# A minibinder against an archaeal Toprim domain-containing protein

A histidine sat at the end of a short helix in the target, an archaeal Toprim domain-containing protein, offering a ring that could both stack against hydrocarbon and form hydrogen bonds. Beyond it ran a loop and a further helix bearing nonpolar side chains and glutamates. The starting design was a helical minibinder of 94 residues. All structures and outcomes were computed rather than measured, with each effect read from a comparison of predicted interfaces.

Target sequence: MIDAYIEKNLKVPVIVEGAKDSEALRELGFKGKIIVFNSGLSVVAFCEELSYRESRLIILVDFDRTGSILRKRLSSLLSASIQEVDTDLWEYIRGHFPIRTVEELPSIIGLVGKEVQGNHGTRKAPRNKVK

Starting binder sequence: SDFDDLDDLDGFGDNLDEIIEYIADNPDGENAEEKRAALRAAKKAGDEKELLDLLAIEAATLRYYAEKSGGMTDDERKYYAYLRKAIRILKKRQ

Folding the sequences together gives this model.
């Protein structure tokens, strides 16, 4: 799921709530446009500005109660004027991870990889020990 | 060994379905019902890749919050042990 959205983000901007969420997405490999909501604008004014610039958007705000309200508000306002408002990644993460913010994703995803991999990959000549 | 305390971890042996049901019945915290439903749906569909992903996510989540809180409770350690057992069983089926 997340890998598909790294690909999609090459062409479709992601809206996040804060700068630390943007940094977390970069750490995960998101290389496209990331838009931070935390501005001096009302939600309505923010959505109006986006409607002039964007045709497709991914919403990835916080996963707590406040973030859920913001996601619904952004989706409702933007859907009137934007070709695609994608909330599927938000819903996937909310349903699978007990995190509150996008900032927490890199740590948990790293741990998921470790749980799947186990200890099998470390027993042969690590790059650091070959001299 | 033939005298270990099997009731905690060997109560189901290597019966993946029973281990998944135990895991699904015992999670606490936010999204517990959503996680239960996802686990049971993946088990019903026989989707072992989705099961592995869901179990790994839950195991990682327990470690993530245990690191913040200074450790796991005894109940969380039991959950974690069954999560890892289910992961090992699923990986062997690859």
């Amino acid at each position: 799921m997340i890998d598909a959205y790294i690909e999609k983000n090459l062409k479709v901007p992601v809206i996040v709530e804060g700068a630390k969420d943007s940094e977390a997405l970069r750490e995960l490999g998101f290389k496209g446009k990331i838009i931070v909501f935390n501005s001096g604008l009302s939600v309505v004014a923010f959505c109006e500005e986006l409607s002039y610039r964007e045709s497709r958007l991914i919403i990835l705000v916080d996963f707590d109660r406040t973030g859920s309200i913001l996601r619904k508000r952004l989706s409702s306002l933007l859907s009137a004027s934007i070709q695609e408002v994608d909330t599927d990644l938000w819903e996937y993460i909310r349903g699978h991870f007990p995190i509150r913010t996008v900032e927490e994703l890199p740590s948990i995803i790293g741990l998921v990889g470790k749980e799947v991999q186990g200890n099998h990959g470390t027993r042969k000549a690590p790059r650091n020990k070959v001299k | 060994s033939d005298f270990d305390d099997l009731d905690d971890l060997d109560g189901f042996g290597d019966n993946l379905d029973e281990i998944i049901e135990y895991i699904a019945d015992n999670p606490d915290g936010e999204n517990a019902e959503e996680k239960r439903a996802a686990l049971r749906a993946a088990k019903k569909a026989g989707d072992e890749k989705e099961l592995l992903d869901l179990l790994a996510i839950e195991a990682a989540t327990l470690r993530y919050y245990a690191e913040k809180s200074g450790g796991m409770t005894d109940d969380e350690r039991k959950y974690y042990a069954y999560l890892r057992k289910a992961i090992r069983i699923l990986k062997k089926r690859q």

In the starting model, the binder's helix 4 lay across the site, with I57 against the target's H96, F97 and V112. Helix 3 reached the target's R94, and helix 5 met its E115 and V116. Every change below was made in the binder and compared with the current lead, initially the starting design.

## Binder helices 3, 4 and 5 along the site

Trial 1 made R63Q in helix 4, and the modelled interaction got weaker. R63 had formed a salt bridge with the target's E115. Glutamine can donate hydrogen bonds but is shorter and uncharged, so losing the charge pair was a plausible cause. The variant could not be placed reliably on the target, and the change was dropped.

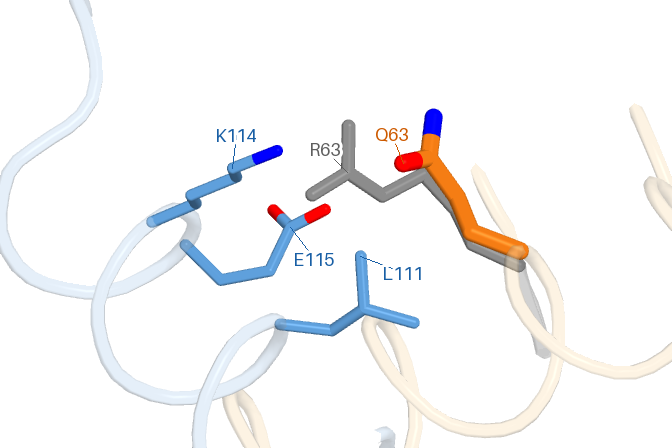
R63Q beside the target's L111, K114 and E115, with the old side chain in gray, the new one in orange and target residues in blue. In every panel, a dashed line is a polar contact in that particular model; some don't hold up in repeat predictions, and the text doesn't count them.

Trial 2 combined E34D in helix 3 with Y64Q in helix 4, and the result was expected to be a far weaker binder. E34 had made a salt bridge with the target's R94. Y64 had hydrogen-bonded to the target's E104 while lying against S107, I108 and L111, a double role suited to a broad ring tipped with a hydroxyl. The new binding arrangement was too uncertain to interpret, and neither change was kept.

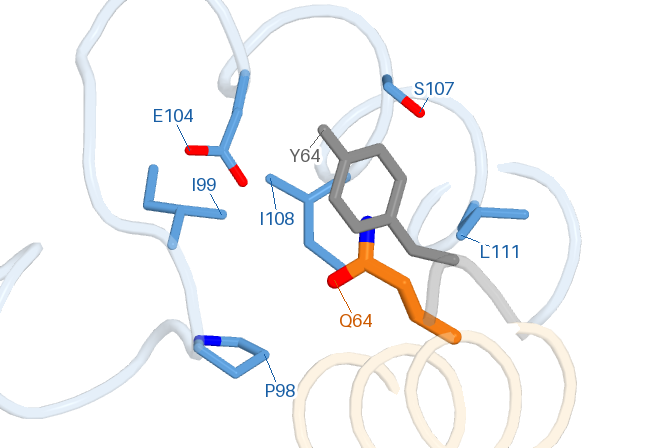
Y64Q with the target's P98, I99, E104, S107, I108 and L111.

Trial 3 took E34D alone, which was predicted to be harmless, though no improvement. The shorter aspartate gave up the salt bridge to the target's R94 and found no lasting partner, so that bridge appeared dispensable. This also pointed to Y64Q as the likely source of the previous loss, since glutamine could not replace the ring's nonpolar surface. The starting design remained the current lead.

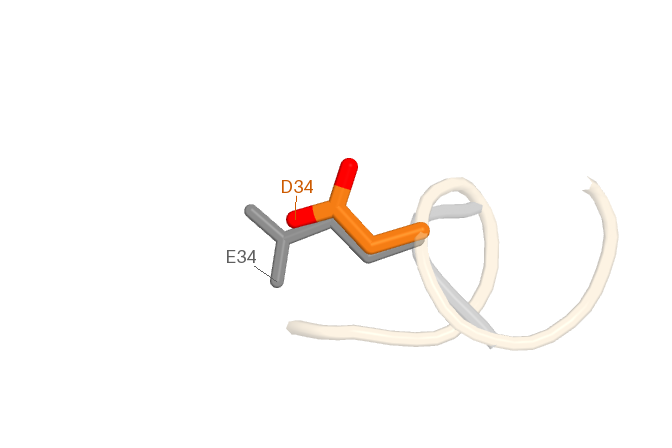
E34D, with the old binder laid onto the new pose and no target residue near enough to be drawn.

Trial 4 paired K35H in helix 3 with K91S in helix 5 and ranked about level with the current lead. K35 had only grazed the target's G95 and P98, whereas histidine hydrogen-bonded to the backbone of R94 and F97 and nestled against H96, F97 and P98. Meanwhile, the short serine lost the hydrogen bond and side-chain contact that K91 had made with the target's V116. A gain may have offset a loss, or both may have mattered little. Neither change went forward.

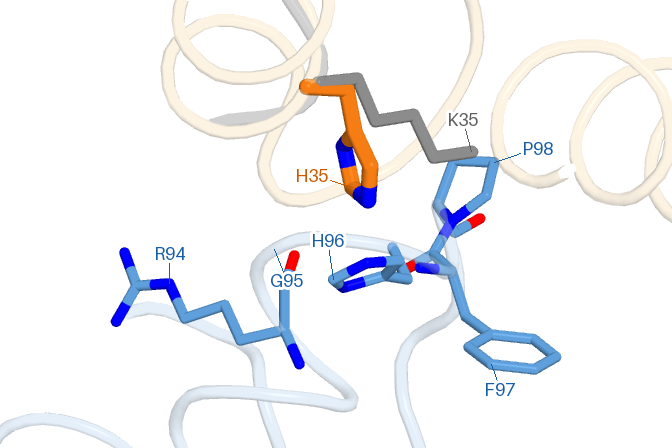
K35H beside the target's R94, G95, H96, F97 and P98, with the old binder laid onto the new pose.

Trial 5 introduced A60L in the middle of helix 4, and the variant was far inferior by the score. The alanine's methyl group had rested against the target's L111 and V112. Leucine suited those neighbors chemically, but probably needed more room than the closely apposed helices allowed. No trustworthy complex emerged to confirm such crowding. Alanine stayed.

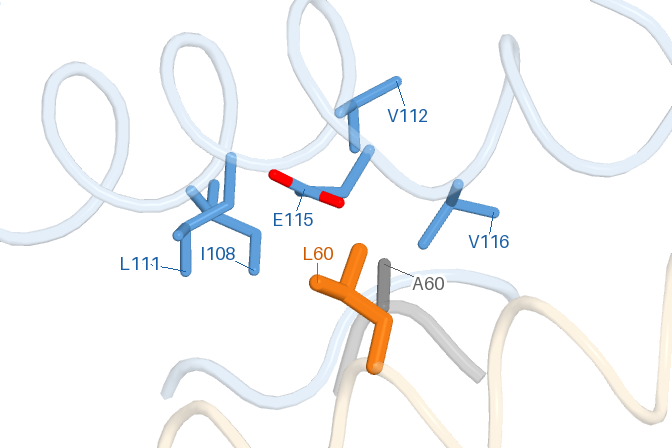
A60L facing the target's I108, L111, V112, E115 and V116.

## Binder position 34 and the target's G95

In trial 6, E34T was predicted to be helpful. The salt bridge to the target's R94 gave way to contact between threonine and G95, and the binder settled into a somewhat different position. Glycine has no side chain and leaves its backbone exposed, which may have suited a compact, uncharged neighbor better than either acid. This variant became the current lead.

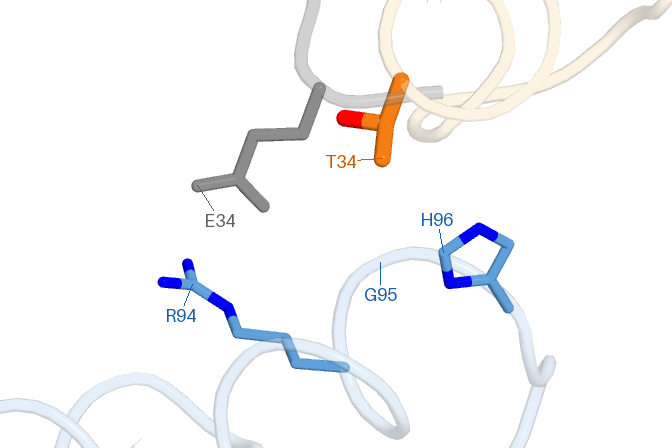
E34T near the target's R94, G95 and H96.

Trial 7 changed the same position again, with T34I, and the modelled interaction got stronger. Threonine had sat against the target's G95, yet isoleucine only brushed G95 and H96, so the contacts did not explain the gain. Isoleucine keeps threonine's branched shape while being less polar and more at home in a helix, which may have helped. I34 was carried forward.

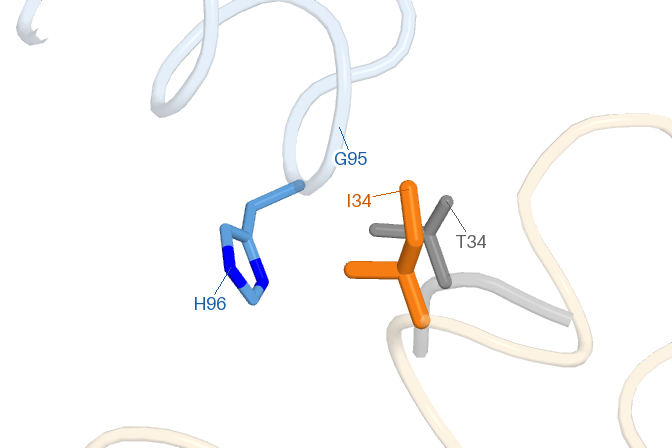
T34I beside the target's G95 and H96.

## Binder helices 4 and 5 near E115 and V116

Trial 8 made L52I in helix 4, giving what was expected to be a stronger binder. Leucine had scarcely reached the target's V116, while isoleucine made proper contact with it, and the binder's A56 also came to rest against E115. The two side chains are the same size, so branching closer to the backbone probably gave a better fit against the valine. The current lead now included I52.

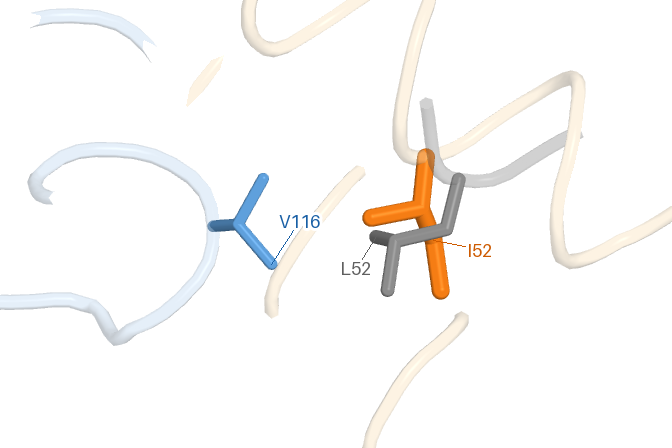
L52I next to the target's V116.

Trial 9 brought together L54N and A59L, both in helix 4, and ranked far worse. L54 had been in marginal contact with the target's H96, and A59 had lain against E115. Asparagine removed nonpolar surface and tends to destabilize helices, while leucine added bulk at a close approach. Either could have been responsible, and the predicted placement was too unreliable to decide. Both were discarded.

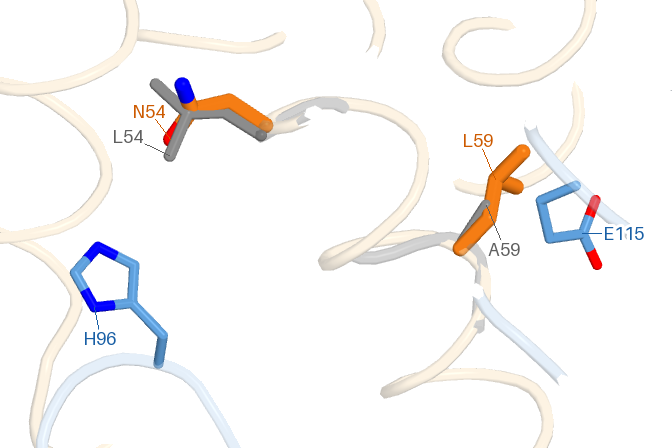
A59L and L54N with the target's E115 and H96.

In trial 10, I52L was combined with R84G in helix 5, and the modelled interaction got weaker. Restoring leucine loosened the contact with the target's V116, and the binder's A56 came away from E115 as the binder moved. R84 had formed a salt bridge and a backbone hydrogen bond with E115 and leaned on H120, whereas glycine merely skimmed H120. Since the pair also undid the gain from trial 8, the cost of R84G itself remained unknown. The current lead kept I52 and R84.

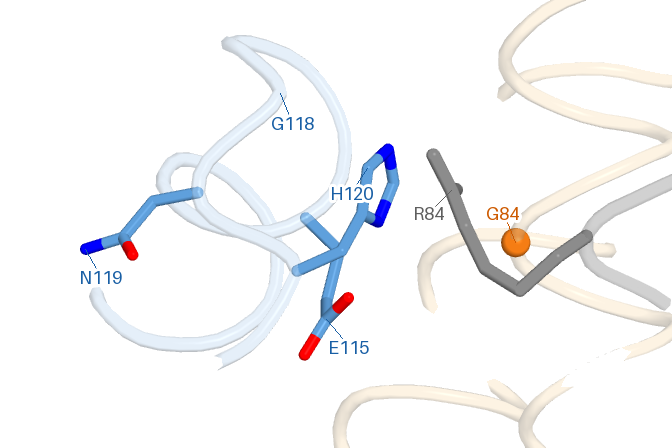
R84G near the target's E115, G118, N119 and H120.

## The target's H96 and E104

Trial 11 joined D7E in helix 1 with A38S in helix 3, and the pair was superior by the score. Position 7 had no persistent contact with the target in either form. A38 had hardly touched the target's H96, but serine sat against it and formed a hydrogen bond. A hydroxyl supplies a partner for a ring nitrogen with little added bulk, making A38S the likelier contributor, although it was never tested alone. Both changes entered the current lead.

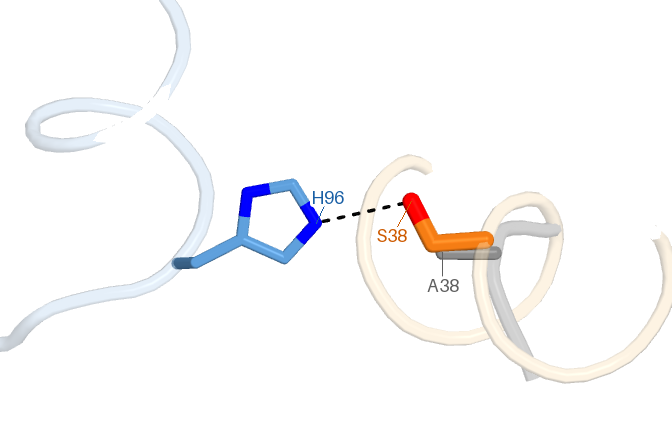
A38S beside the target's H96.

Trial 12 made L62V and K68R in helix 4, which together were predicted to be helpful. Neither leucine nor valine at position 62 engaged the target consistently. K68 had only just reached the target's E104, whereas arginine formed a salt bridge with it. Arginine's longer reach and flat, charged tip suit a carboxylate and may explain the gain, but an indirect effect of V62 could not be excluded. Both were retained.

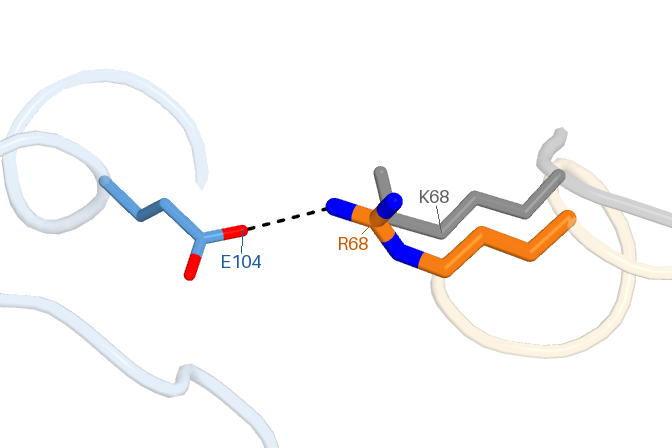
K68R and the target's E104.

## Binder positions around H96 and E115

Trial 13 coupled K35I in helix 3 with R84Y in helix 5, and the variant was expected to be a far weaker binder. Isoleucine extended the lysine's contact with the target's H96 to F97 and P98. R84, by then only glancing off the target's E115, became a tyrosine that grazed G118. The binder moved, its E30 losing a salt bridge to R94 and its N31 losing a hydrogen bond to that residue's backbone. New, looser pairings, including N31 and I34 against R94, apparently did not compensate. Neither change could be blamed alone, and both were dropped.

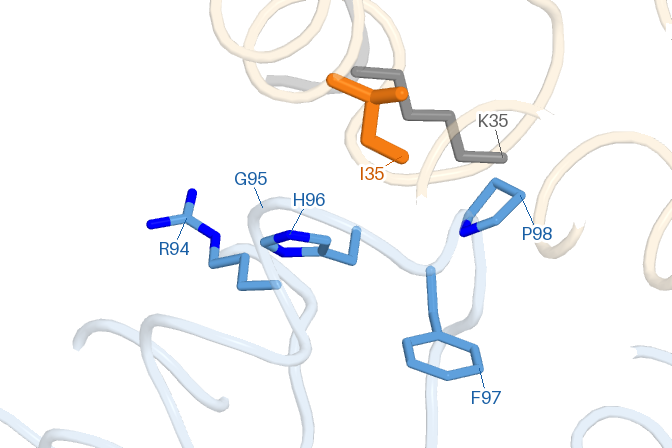
K35I beside the target's R94, G95, H96, F97 and P98, with the old binder laid onto the new pose.

Trial 14 tested K35R by itself, and the modelled interaction got much weaker. Arginine lay against the target's H96 just as lysine had, so the local contacts offered no explanation. Farther away, the binder's R68 lost its salt bridge to E104, its R63 traded contact with L111 for H120, and its Y64 met L111. The larger tip may have disturbed the seating of helix 4 despite conserving the charge. K35 was kept.

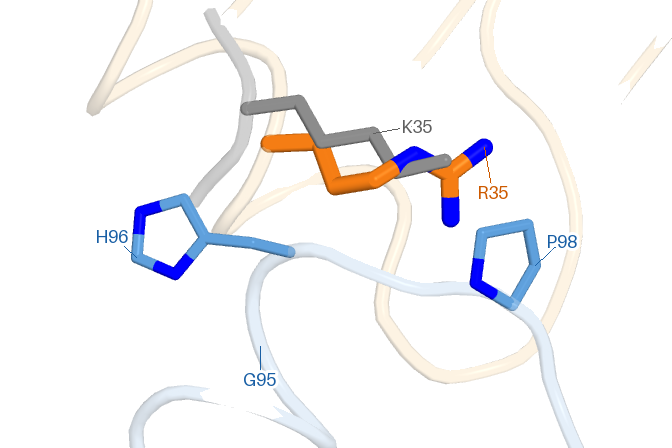
K35R near the target's G95, H96 and P98.

With L54K in helix 4, trial 15 ranked far worse. Leucine's faint contact with the target's H96 disappeared and the binder repositioned. Its N31 lost the backbone hydrogen bond to R94, and both N31 and I34 left G95, although its Y64 reached L111 and its R84 hydrogen-bonded to N119. Leucine may have helped hold helix 3 in place, a nonpolar role that would also fit the result for the pair containing L54N. The current lead was unchanged.

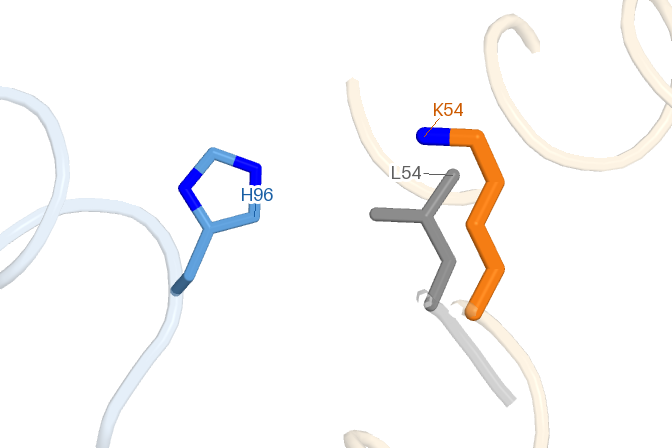
L54K beside the target's H96.

Trial 16 made A59Y and Y65L in helix 4, a combination far inferior by the score. Position 59 still met the target's E115, and position 65 still met P98, but the binder sat differently. Its I34 left G95, S38 lost the hydrogen bond to H96, and I52 left V116, while K91 gained a hydrogen bond to the E115 backbone. Bulk at position 59 may have pushed the partners apart, as it might have in trial 9, but losing an aromatic ring against proline could also have mattered. Neither change was adopted.

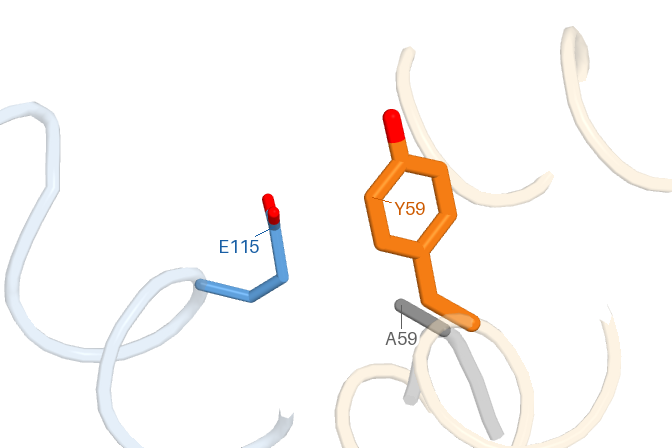
A59Y next to the target's E115.

## The whole interface

The best design overall came from trial 12. It carried D7E, E34I, A38S, L52I, L62V and K68R relative to the start, ranked far better than that design, and had a confidently predicted interface.

Final binder sequence: SDFDDLEDLDGFGDNLDEIIEYIADNPDGENAEIKRASLRAAKKAGDEKELIDLLAIEAATVRYYAERSGGMTDDERKYYAYLRKAIRILKKRQ

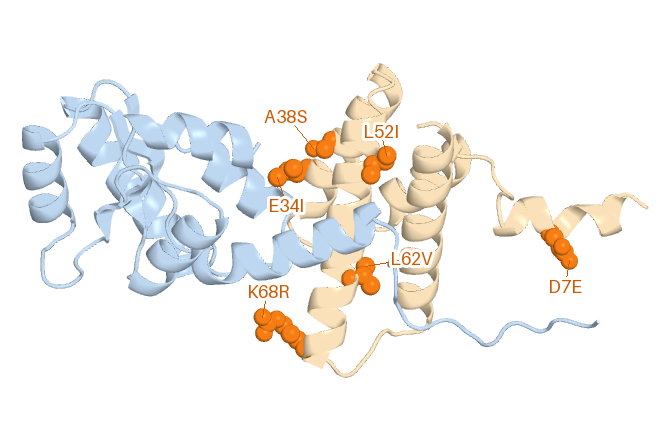
The whole final complex, with the target in pale blue, the binder in pale orange and the side chains that differ from the start as orange spheres.

## What the target wants

The predictions favored a closely fitted helix 4, with the binder's I57 against the target's H96, F97 and V112, a small A60 against L111 and V112, and a branched I52 at V116. Binder T61, Y64 and Y65 covered the target's P98, with Y64 also supplying a ring for I108 and a hydroxyl for E104. The target's glutamates were matched by arginines, R63 at E115 and, on evidence from a paired change, R68 at E104. From helix 5, Y80 hydrogen-bonded to E115 and K91 to the backbone of V116 and Q117.

On helix 3, the predictions preferred an uncharged, branched residue at position 34 beside the target's G95, and probably a small hydroxyl at position 38 for H96. The binder's E30 and N31 supplied the polar partners for R94.

The models argued against bulk at binder position 60, glutamine at 63, arginine at 35 and lysine at 54, even though L54 made little direct contact. Less directly, they discouraged removing the ring at 64 or enlarging A59. Added local contacts did not ensure a better ranking, and the predictions generally favored modest changes that kept helices 3 and 4 seated together on the target.